Tuning a minibinder against a leucine-rich repeat protein

The target is a leucine-rich repeat protein from Enterobacteriaceae.

Target sequence: MFDLIKHLNEKNIDYTVSDIGNITVFGDLHLRNRGVDALPNNLTVGGRLDLSGNPITKLPESLSVYHTLDLCDSCITEIPDNLEVVEGDLLLCYTPITRLPDNLEVGGDLRISDTPITTLPENLFVRGVLCVRGTRITKLPESLIAAAVIW

Starting binder, 87 residues: SSDIMRLAGKELFLGPKDMQALRRIRKKYKGDEEEADRKGFKYIRKQMRKQHGPDVDLPDEPKDEEERRRQQSMMRLFFKENFKDLQ

Here is the predicted structure of the unmutated complex.
């Protein structure tokens, strides 16, 4: 099992832990191809969170990422309703994910290329570009908000 | 309430009195986020030096604009996560 605190200490990454165990990482957290199978609940990452190429299948509850969340080439099958990506992109390319949460909001681009997703939630909000190339999506929701859509 | 902070390779314990002091700083400079961040980091640096000595790698003034932004971003996130009622 992946040990986040051990990793943070070994890499001299600045963080805090509250008295109830909530972890805040102040900057970027680069975990590409690190065998990450899980992360603790209520994790906050002040920068980019790179989880690409990991066996993780589920994100923790109440994950907050202030910049880009990269899950490409991971094993993610779902996105929790309370995921927050504040200012960056949400990258889900080449994952087995089949659906997105009903009220997902992405502060940058949303990339779901080469996933088995067939439908998008009606209230999807994407400040930037929505990339759906290589999905099974045939119809966009009427209430979709995105700056552009790439097929 | 208390936090354990890892900063500049060292552990800092922020006990209830420290958290109260940081909370008071955030309240005092409500509406002036830059000053709140600056004063908050100054408090953190003081506690780091108290717990680990004067040679801790946290200079009195940021050496450049990148360091200044990093300190501000850290404190802003710290305040947001620990004092949510003050947002």
């Amino acid at each position: 099992m992946f040990d986040l605190i051990k990793h943070l200490n070994e890499k001299n990454i600045d963080y805090t832990v509250s008295d109830i165990g909530n972890i805040t990482v102040f900057g970027d957290l680069h975990l590409r191809n690190r065998g990450v199978d899980a992360l603790p609940n209520n994790l906050t990452v002040g920068g980019r969170l790179d989880l690409s190429g990991n066996p993780i299948t589920k994100l923790p509850e109440s994950l907050s990422v202030y910049h880009t969340l990269d899950l490409c080439d991971s094993c993610i099958t779902e996105i929790p309703d309370n995921l927050e990506v504040v200012e960056g992109d949400l990258l889900l390319c080449y994952t087995p994910i089949t659906r997105l949460p009903d009220n997902l909001e992405v502060g940058g681009d949303l990339r779901i290329s080469d996933t088995p997703i067939t439908t998008l939630p009606e209230n999807l909000f994407v400040r930037g570009v929505l990339c759906v190339r290589g999905t099974r999506i045939t119809k966009l929701p009427e209430s979709l908000i995105a700056a552009a859509v790439i097929w | 309430s208390s936090d354990i902070m890892r900063l500049a390779g060292k552990e800092l314990f922020l006990g209830p009195k420290d958290m109260q002091a940081l909370r008071r700083i955030r309240k005092k400079y409500k509406g002036d986020e830059e000053e709140a961040d600056r004063k908050g980091f100054k408090y953190i640096r003081k506690q780091m030096r108290k717990q680990h000595g004067p040679d801790v790698d946290l200079p009195d003034e940021p050496k450049d604009e990148e360091e200044r932004r990093r300190q501000q971003s850290m404190m802003r996130l710290f305040f947001k996560e620990n004092f949510k009622d003050l947002q």

All structures and effects on binding here are computed from a model's assessment of the interface, and none is measured.

Trial 1 makes S1Q+E81F in the starting binder, our first incumbent. Terminal S1 grazes the target's D19, while E81, on the binder's third helix, rests against and hydrogen bonds to the target's T44. The result is likely a far poorer binder. The model cannot place it reliably, leaving no contacts to inspect. Phenylalanine is bulky and cannot make that hydrogen bond, but either mutation could be responsible.

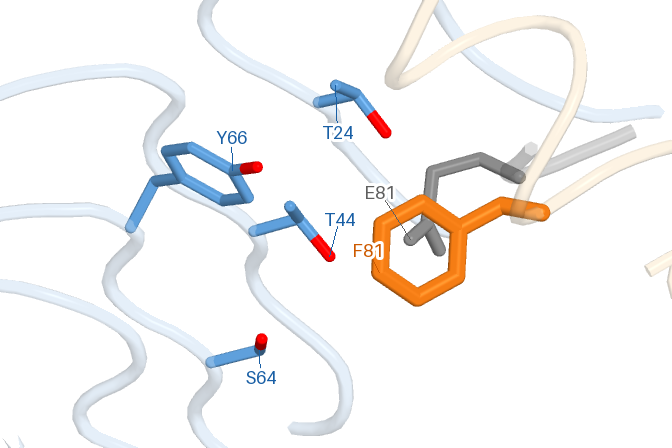
E81F near target T24, T44, S64 and Y66, with the old side chain gray, the new one orange and target residues blue. In every panel, a dashed line is a polar contact in that particular model; a bond that most other predictions lack is treated as absent in the text.

Trial 2 is E33D+E81M. E33, in the binder's second helix, has no lasting target contact, and E81 bonds to target T44. The pair seems to favor complex formation and becomes the incumbent. D33 also stays clear of the target, and M81 leans on T44 without the bond. Binder D3 and I4 gain hydrogen bonds to target T16, while binder F78 loses touch with it. A flexible methionine may suit threonine's methyl group, though neither mutation is isolated.

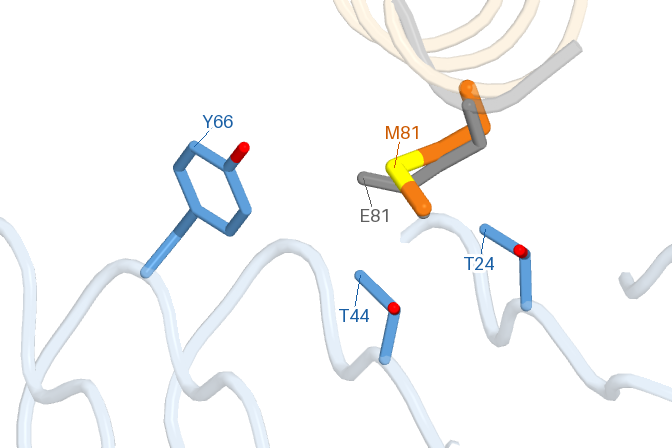
E81M with target T24, T44 and Y66.

Trial 3 is G9Q+L77T. G9, in a binder loop, brushes the target's N12, and L77, on the third helix, nestles among target T24, F26, T44 and Y66. The model says the pair greatly weakens the interface, and it finds no dependable binding arrangement. A smaller, more polar threonine probably covers that partly aromatic patch poorly, although losing glycine's flexibility could also matter.

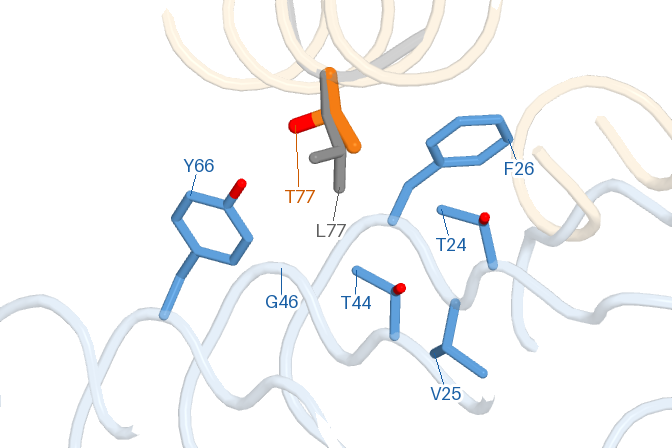
L77T superimposed on the earlier design's pose, with target T24, F26, T44 and Y66.

Trial 4 is D3L+I4L, in the binder's first strand. D3 hydrogen bonds to target T16, and I4 uses its backbone to bond to T16 and V17. The prediction is affinity-enhancing, so both leucines are carried forward. L3 lies against target T16 and S18, and L4 keeps only the V17 pairing. Binder F78 regains T16, while binder L7 slips off target D14. Covering the target strand with a nonpolar side chain may be worth more than the aspartate's bond.

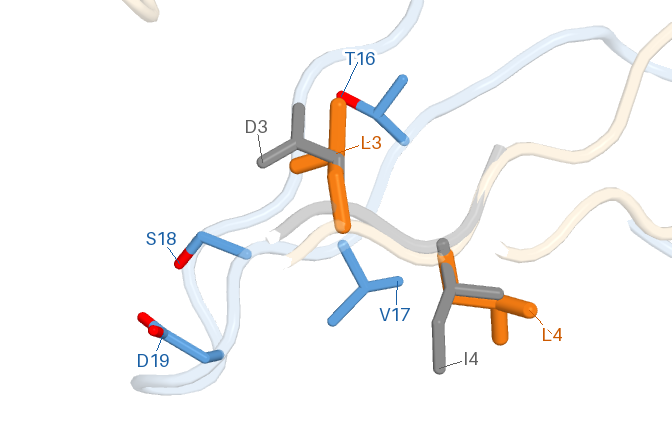
D3L and I4L beside target T16, V17, S18 and D19.

Trial 5 is M74D+F78Y, on the third helix. Both original residues press against the target's F26, and F78 also meets T16. Next to the incumbent, this variant is predicted to bind much worse, with no trustworthy placement. A charge and a hydroxyl would both be costly to bury against a phenyl ring, so either could contribute.

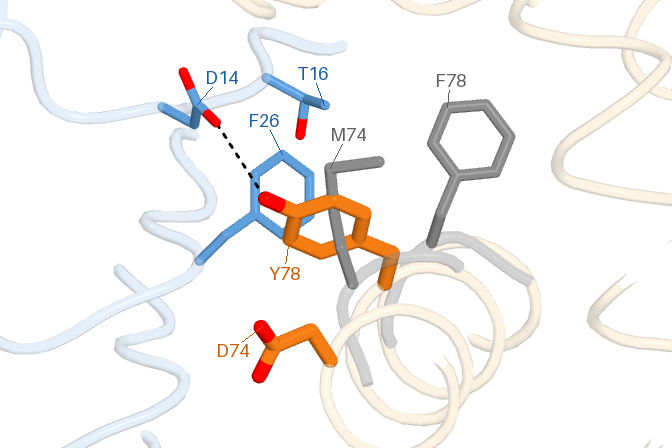
M74D and F78Y with target D14, T16 and F26.

Trial 6 is S1D+L7A. S1 is only just in reach of target D19, as is strand residue L7 of target D14. The model calls this a loss in affinity. D1 puts a negative charge near D19, A7 remains marginal, and binder M5 loses contact with target F26. Repulsion between the aspartates is a plausible cause, as is the lost nonpolar contact.

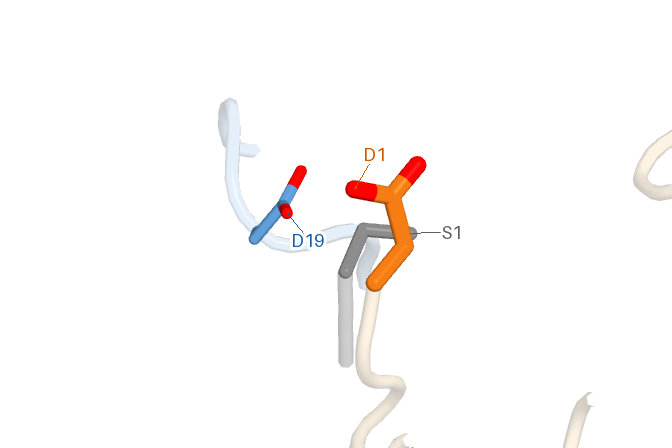
S1D next to target D19.

Trial 7 is F78S+K80V. F78 covers target T16 and F26, and K80, on the same helix, lies along target Y66. This is likely a far poorer binder than the incumbent, and its position on the target is uncertain. Serine removes a large nonpolar surface and valine lacks lysine's reach, so both contacts probably suffer.

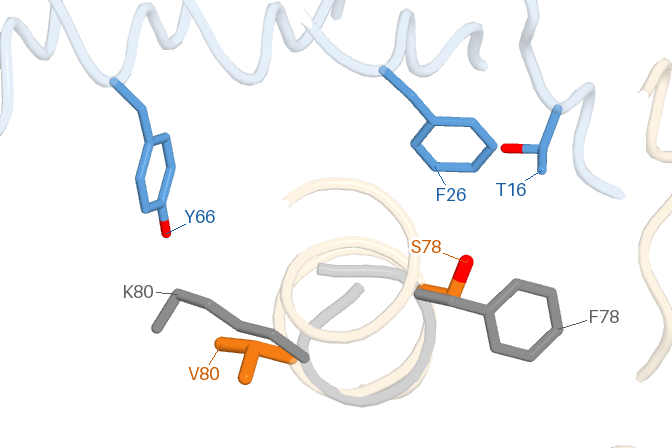
F78S and K80V with target T16, F26 and Y66.

Trial 8 is L4E+K80R. L4 pairs backbone to backbone with target V17, and K80 touches target Y66. The pair seems to leave complex formation about unchanged, and the incumbent stays. Both contacts survive, while binder M74 picks up target D14 and binder F78 loses target T16. A backbone bond can presumably tolerate a very different side chain, and arginine offers a long stem much like lysine's.

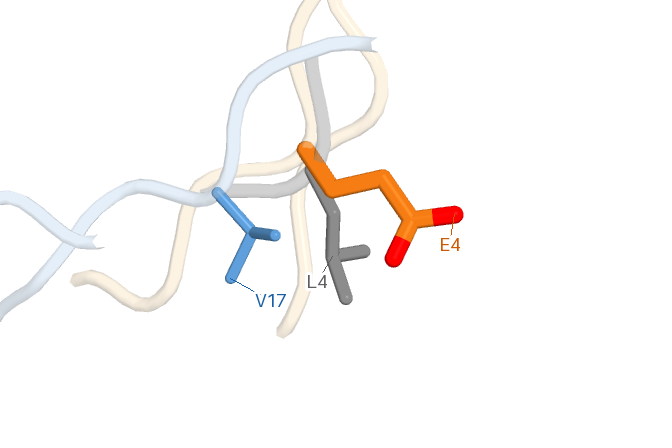
L4E opposite target V17.

Trial 9 is S1Q+S2T, at the binder's N-terminus. S1 skims target D19, and S2 shares a backbone hydrogen bond with it. The model says the interface stays about as strong, so neither mutation is kept. Q1 remains peripheral, T2 still has a backbone-mediated bond to D19, and binder L7 regains target D14. S1Q looks harmless here, which points toward E81F as the problem in trial 1.

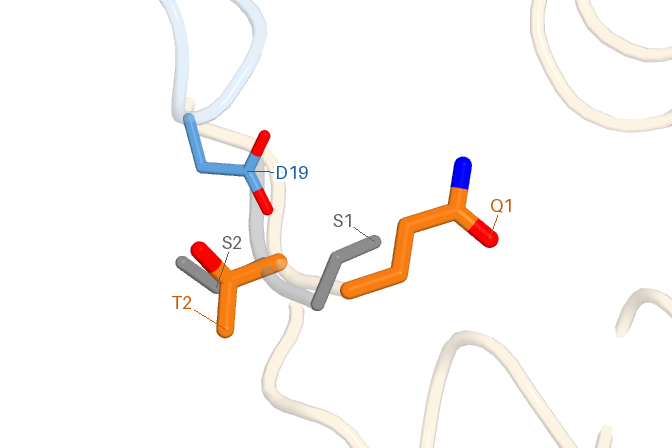
S1Q and S2T near target D19.

Trial 10 is R6V+M81F. R6, in the binder strand, hydrogen bonds to target N9, rests against N9 and Y15, and pairs with Y15's backbone. M81 touches target T44. The predicted effect is strongly affinity-reducing. V6 keeps Y15 but loses N9. F81 spreads over target T24, T44 and G46, while binder L77 shifts from T24 to G46 and binder F78 leaves T16. The ring may be crowding its neighbors, adding to the cost of losing arginine.

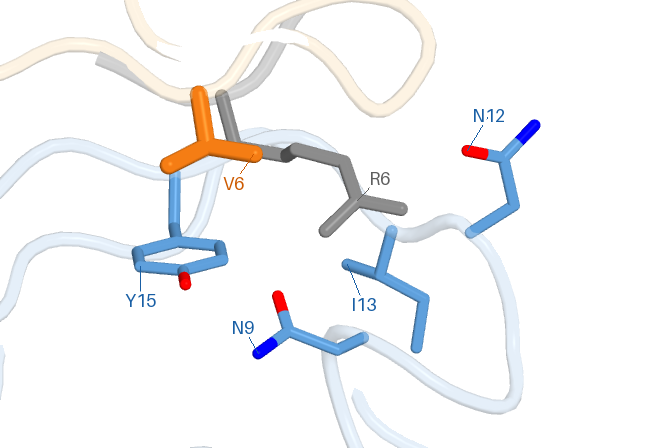
R6V with target N9, N12, I13 and Y15.

Trial 11 is A8N+M81E, which restores the original glutamate. A8, in the loop after the binder strand, has a backbone hydrogen bond to target D14, and M81 leans on target T44. This variant is predicted to bind better and becomes the incumbent. N8 keeps the D14 bond, E81 hydrogen bonds to both T44 and Y66 of the target, and binder S2 adds a bond to target D19. A carboxylate suits those two hydroxyls, but methionine was part of a gain in trial 2, so the setting or the accompanying mutations may decide the ranking.

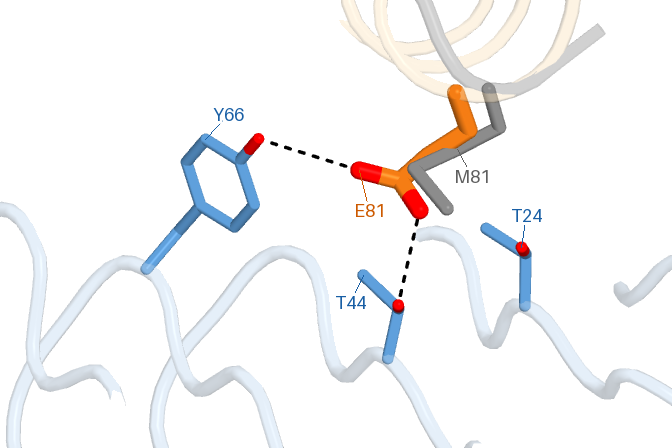
M81E with target T24, T44 and Y66.

Trial 12 is F78Y+K80W. F78 sits against target T16 and F26, and K80 against target Y66. The computed outcome is a large loss in affinity. Y78 bonds to the backbone of target Y15 and also reaches T24, while W80 makes no lasting contact. Binder R70 and S73 move onto target F26 as binder M5 leaves it, and E81 loses its bond to target T44. The new contacts seem to come at the price of disturbing a better arrangement.

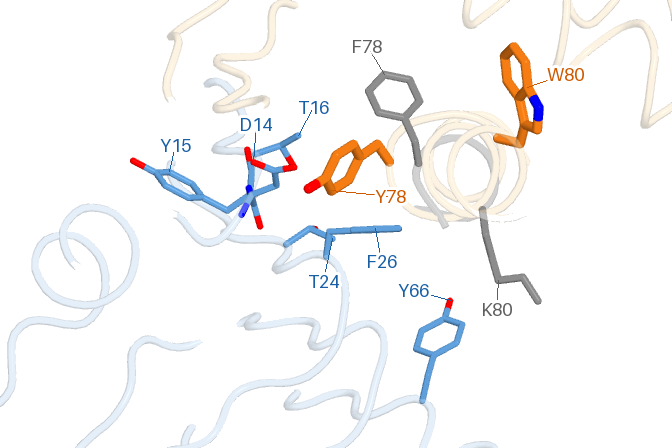
F78Y and K80W with target Y15, T16, T24, F26 and Y66.

Trial 13 is L4T+E81Q. L4 pairs with target V17, and E81 bonds to target T44 and Y66. The variant is likely on par with the incumbent, which stays. T4 and Q81 preserve those bonds, although binder L3 loses target V17 and S18, and binder G9 loses a backbone bond to target N12. Glutamine has glutamate's reach, so charge appears dispensable at 81.

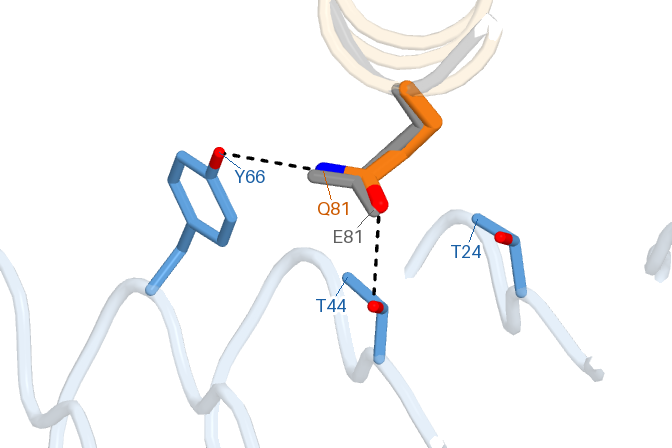
E81Q with target T24, T44 and Y66.

Trial 14 is L3F+F78Y. L3 lies along target T16, V17 and S18, and F78 meets target T16 and F26. The pair seems to disfavor complex formation strongly. F3 shifts toward S18 and D19, and binder S2 loses its bonds to D19, while binder L4 gains contacts with T16 and V17. The ring may pry up the strand's end. Y78 keeps phenylalanine's partners, so its contacts explain little, but it has now appeared in three large predicted losses.

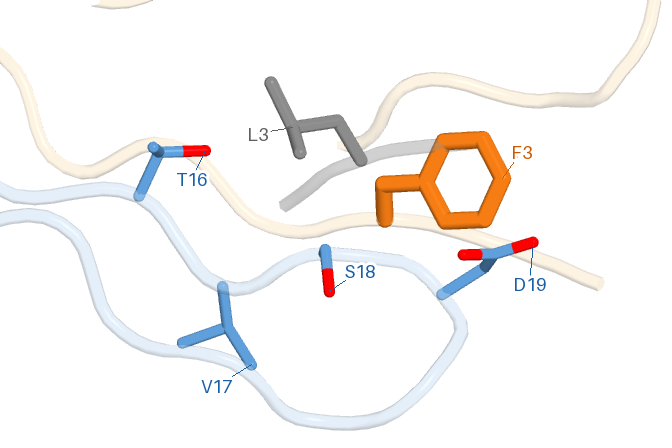
L3F along target T16, V17, S18 and D19.

Trial 15 is G9S+E81Y. G9 has a backbone bond to target N12, and E81 bonds to target T44 and Y66. The model says the interface becomes much weaker. S9 still bonds to N12. Y81 touches T44 but redirects its hydrogen bonding to target S64 and E84, and binder L77 again trades target T24 for G46. That echoes trial 10 and suggests a ring at 81 displaces its neighbor.

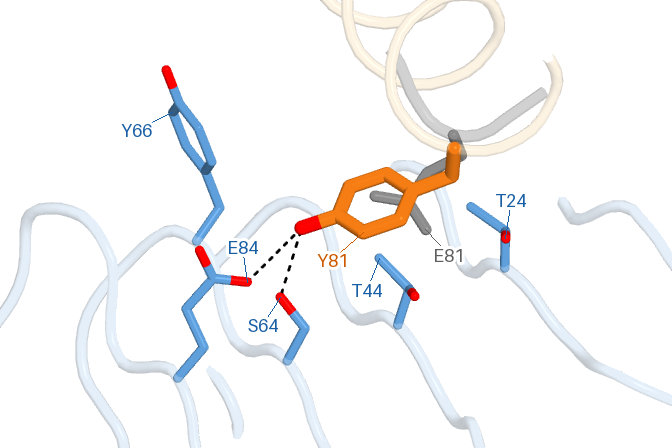
E81Y with target T24, T44, S64, Y66 and E84.

Trial 16 is R6N+G9R. R6 engages target N9 and Y15, and binder G9 bonds to target N12. The pair is predicted to be affinity-reducing. N6 holds Y15 but loses N9, R9 touches N12 without the bond, and binder L3 loses target V17. Asparagine is probably too short to reach the target helix carrying N9, though the lost glycine may share the blame.

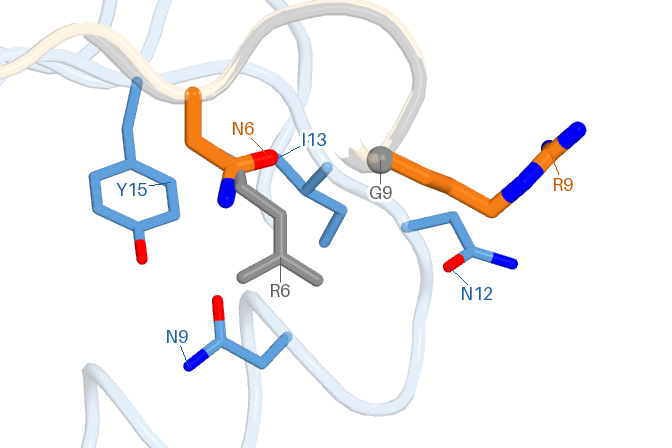
R6N and G9R with target N9, N12, I13 and Y15.

Trial 17 is L3M+L77I. L3 touches target T16, V17 and S18, and L77 touches target T24, F26 and Y66. The variant is expected to bind about as well as the incumbent and is not adopted. M3 keeps T16 and S18, and I77 keeps F26 and Y66 while exchanging T24 for G46. Similar-sized aliphatic side chains seem adequate at both sites. Evidently the move toward G46 cannot by itself explain trials 10 and 15.

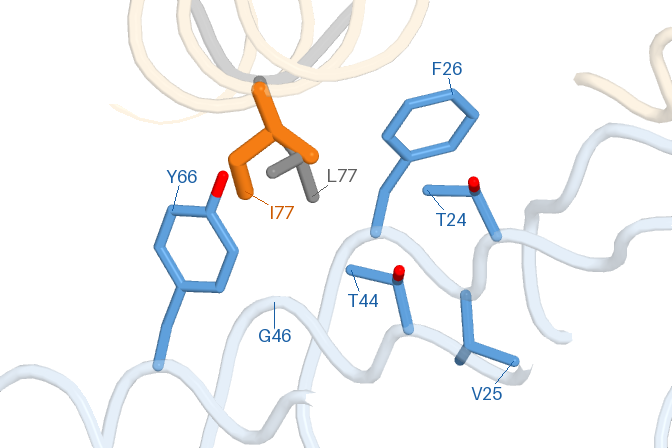
L77I with target T24, F26, G46 and Y66.

Trial 18 is P54D+K80R. P54 is in a binder loop with no regular target contact, and K80 lies against target Y66. The model predicts essentially no change in affinity, so the incumbent stands. D54 stays out of the interface and R80 keeps Y66, supporting the idea that either long basic residue serves.

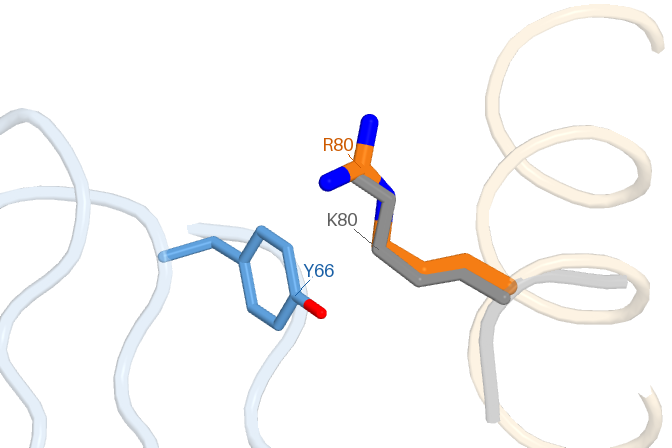
K80R against target Y66.

Trial 19 is R6Y+L77F. R6 holds target N9 and Y15, and L77 meets target T24, F26 and Y66. This is likely a poorer binder than the incumbent. Y6 retains only Y15, while F77 extends its contacts to T44 and G46. Binder S2 loses its backbone pairing with target D19, L3 loses V17, and F78 loses T16. Every replacement of R6 has given up N9, a plausible common cause, although the larger residue at 77 may also strain the fit.

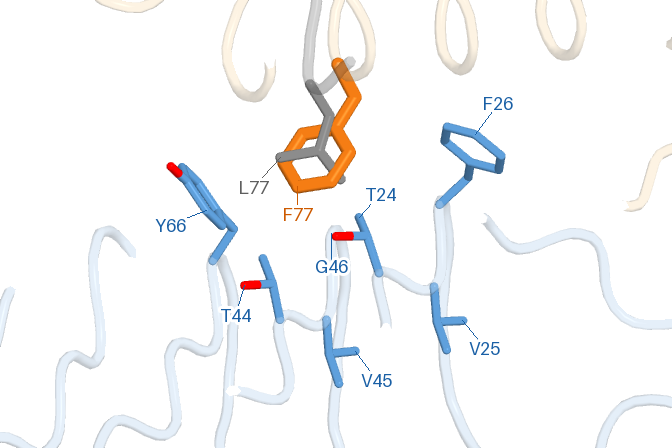
L77F with target T24, F26, T44, G46 and Y66.

The best design overall comes from trial 11. It carries D3L+I4L+A8N+E33D, with E81 changed and then restored. It is predicted to bind far better than the start, and its interface is modelled with confidence.

Final binder: SSLLMRLNGKELFLGPKDMQALRRIRKKYKGDDEEADRKGFKYIRKQMRKQHGPDVDLPDEPKDEEERRRQQSMMRLFFKENFKDLQ

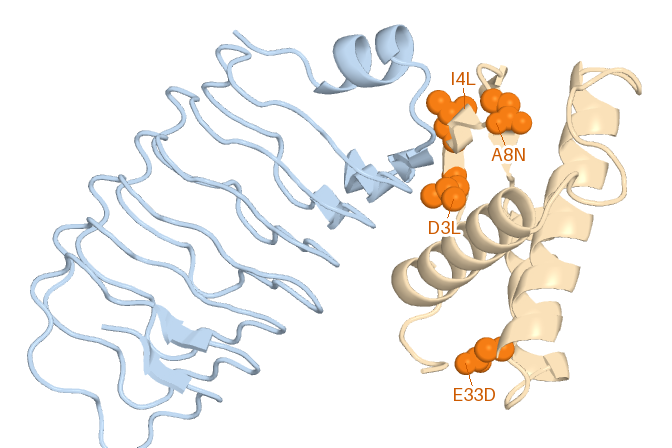
The final complex, with the target pale blue, the binder pale orange and side chains that differ from the start as orange spheres.

Because the mutations came in pairs, preferences at single positions are inferences. The predictions favor a binder strand that pairs with the target's Y15 to D19 stretch, using the backbones of binder residues 2, 4 and 6, followed by a loop that bonds to target D14 and N12. Position 4 accepts varied side chains. Position 3 suits leucine or methionine over target T16 and S18, and position 6 favors arginine, which reaches target N9. Glycine is the safest choice at 9, since every replacement came in a losing pair.

The predictions also favor a nonpolar cluster around target F26, built from binder M5, M74, leucine or isoleucine at 77, and phenylalanine at 78. Beside it, lysine or arginine at 80 lies along target Y66, and glutamate or glutamine at 81 bonds to target T44 and Y66, with methionine also workable there.

The clearest things to avoid are aromatic rings at 81, tyrosine at 78 and replacing R6. On thinner evidence, the predictions also disfavor small or charged polar residues in the cluster, rings at 3 or 77, valine or tryptophan at 80, and an acidic residue at position 1 near target D19.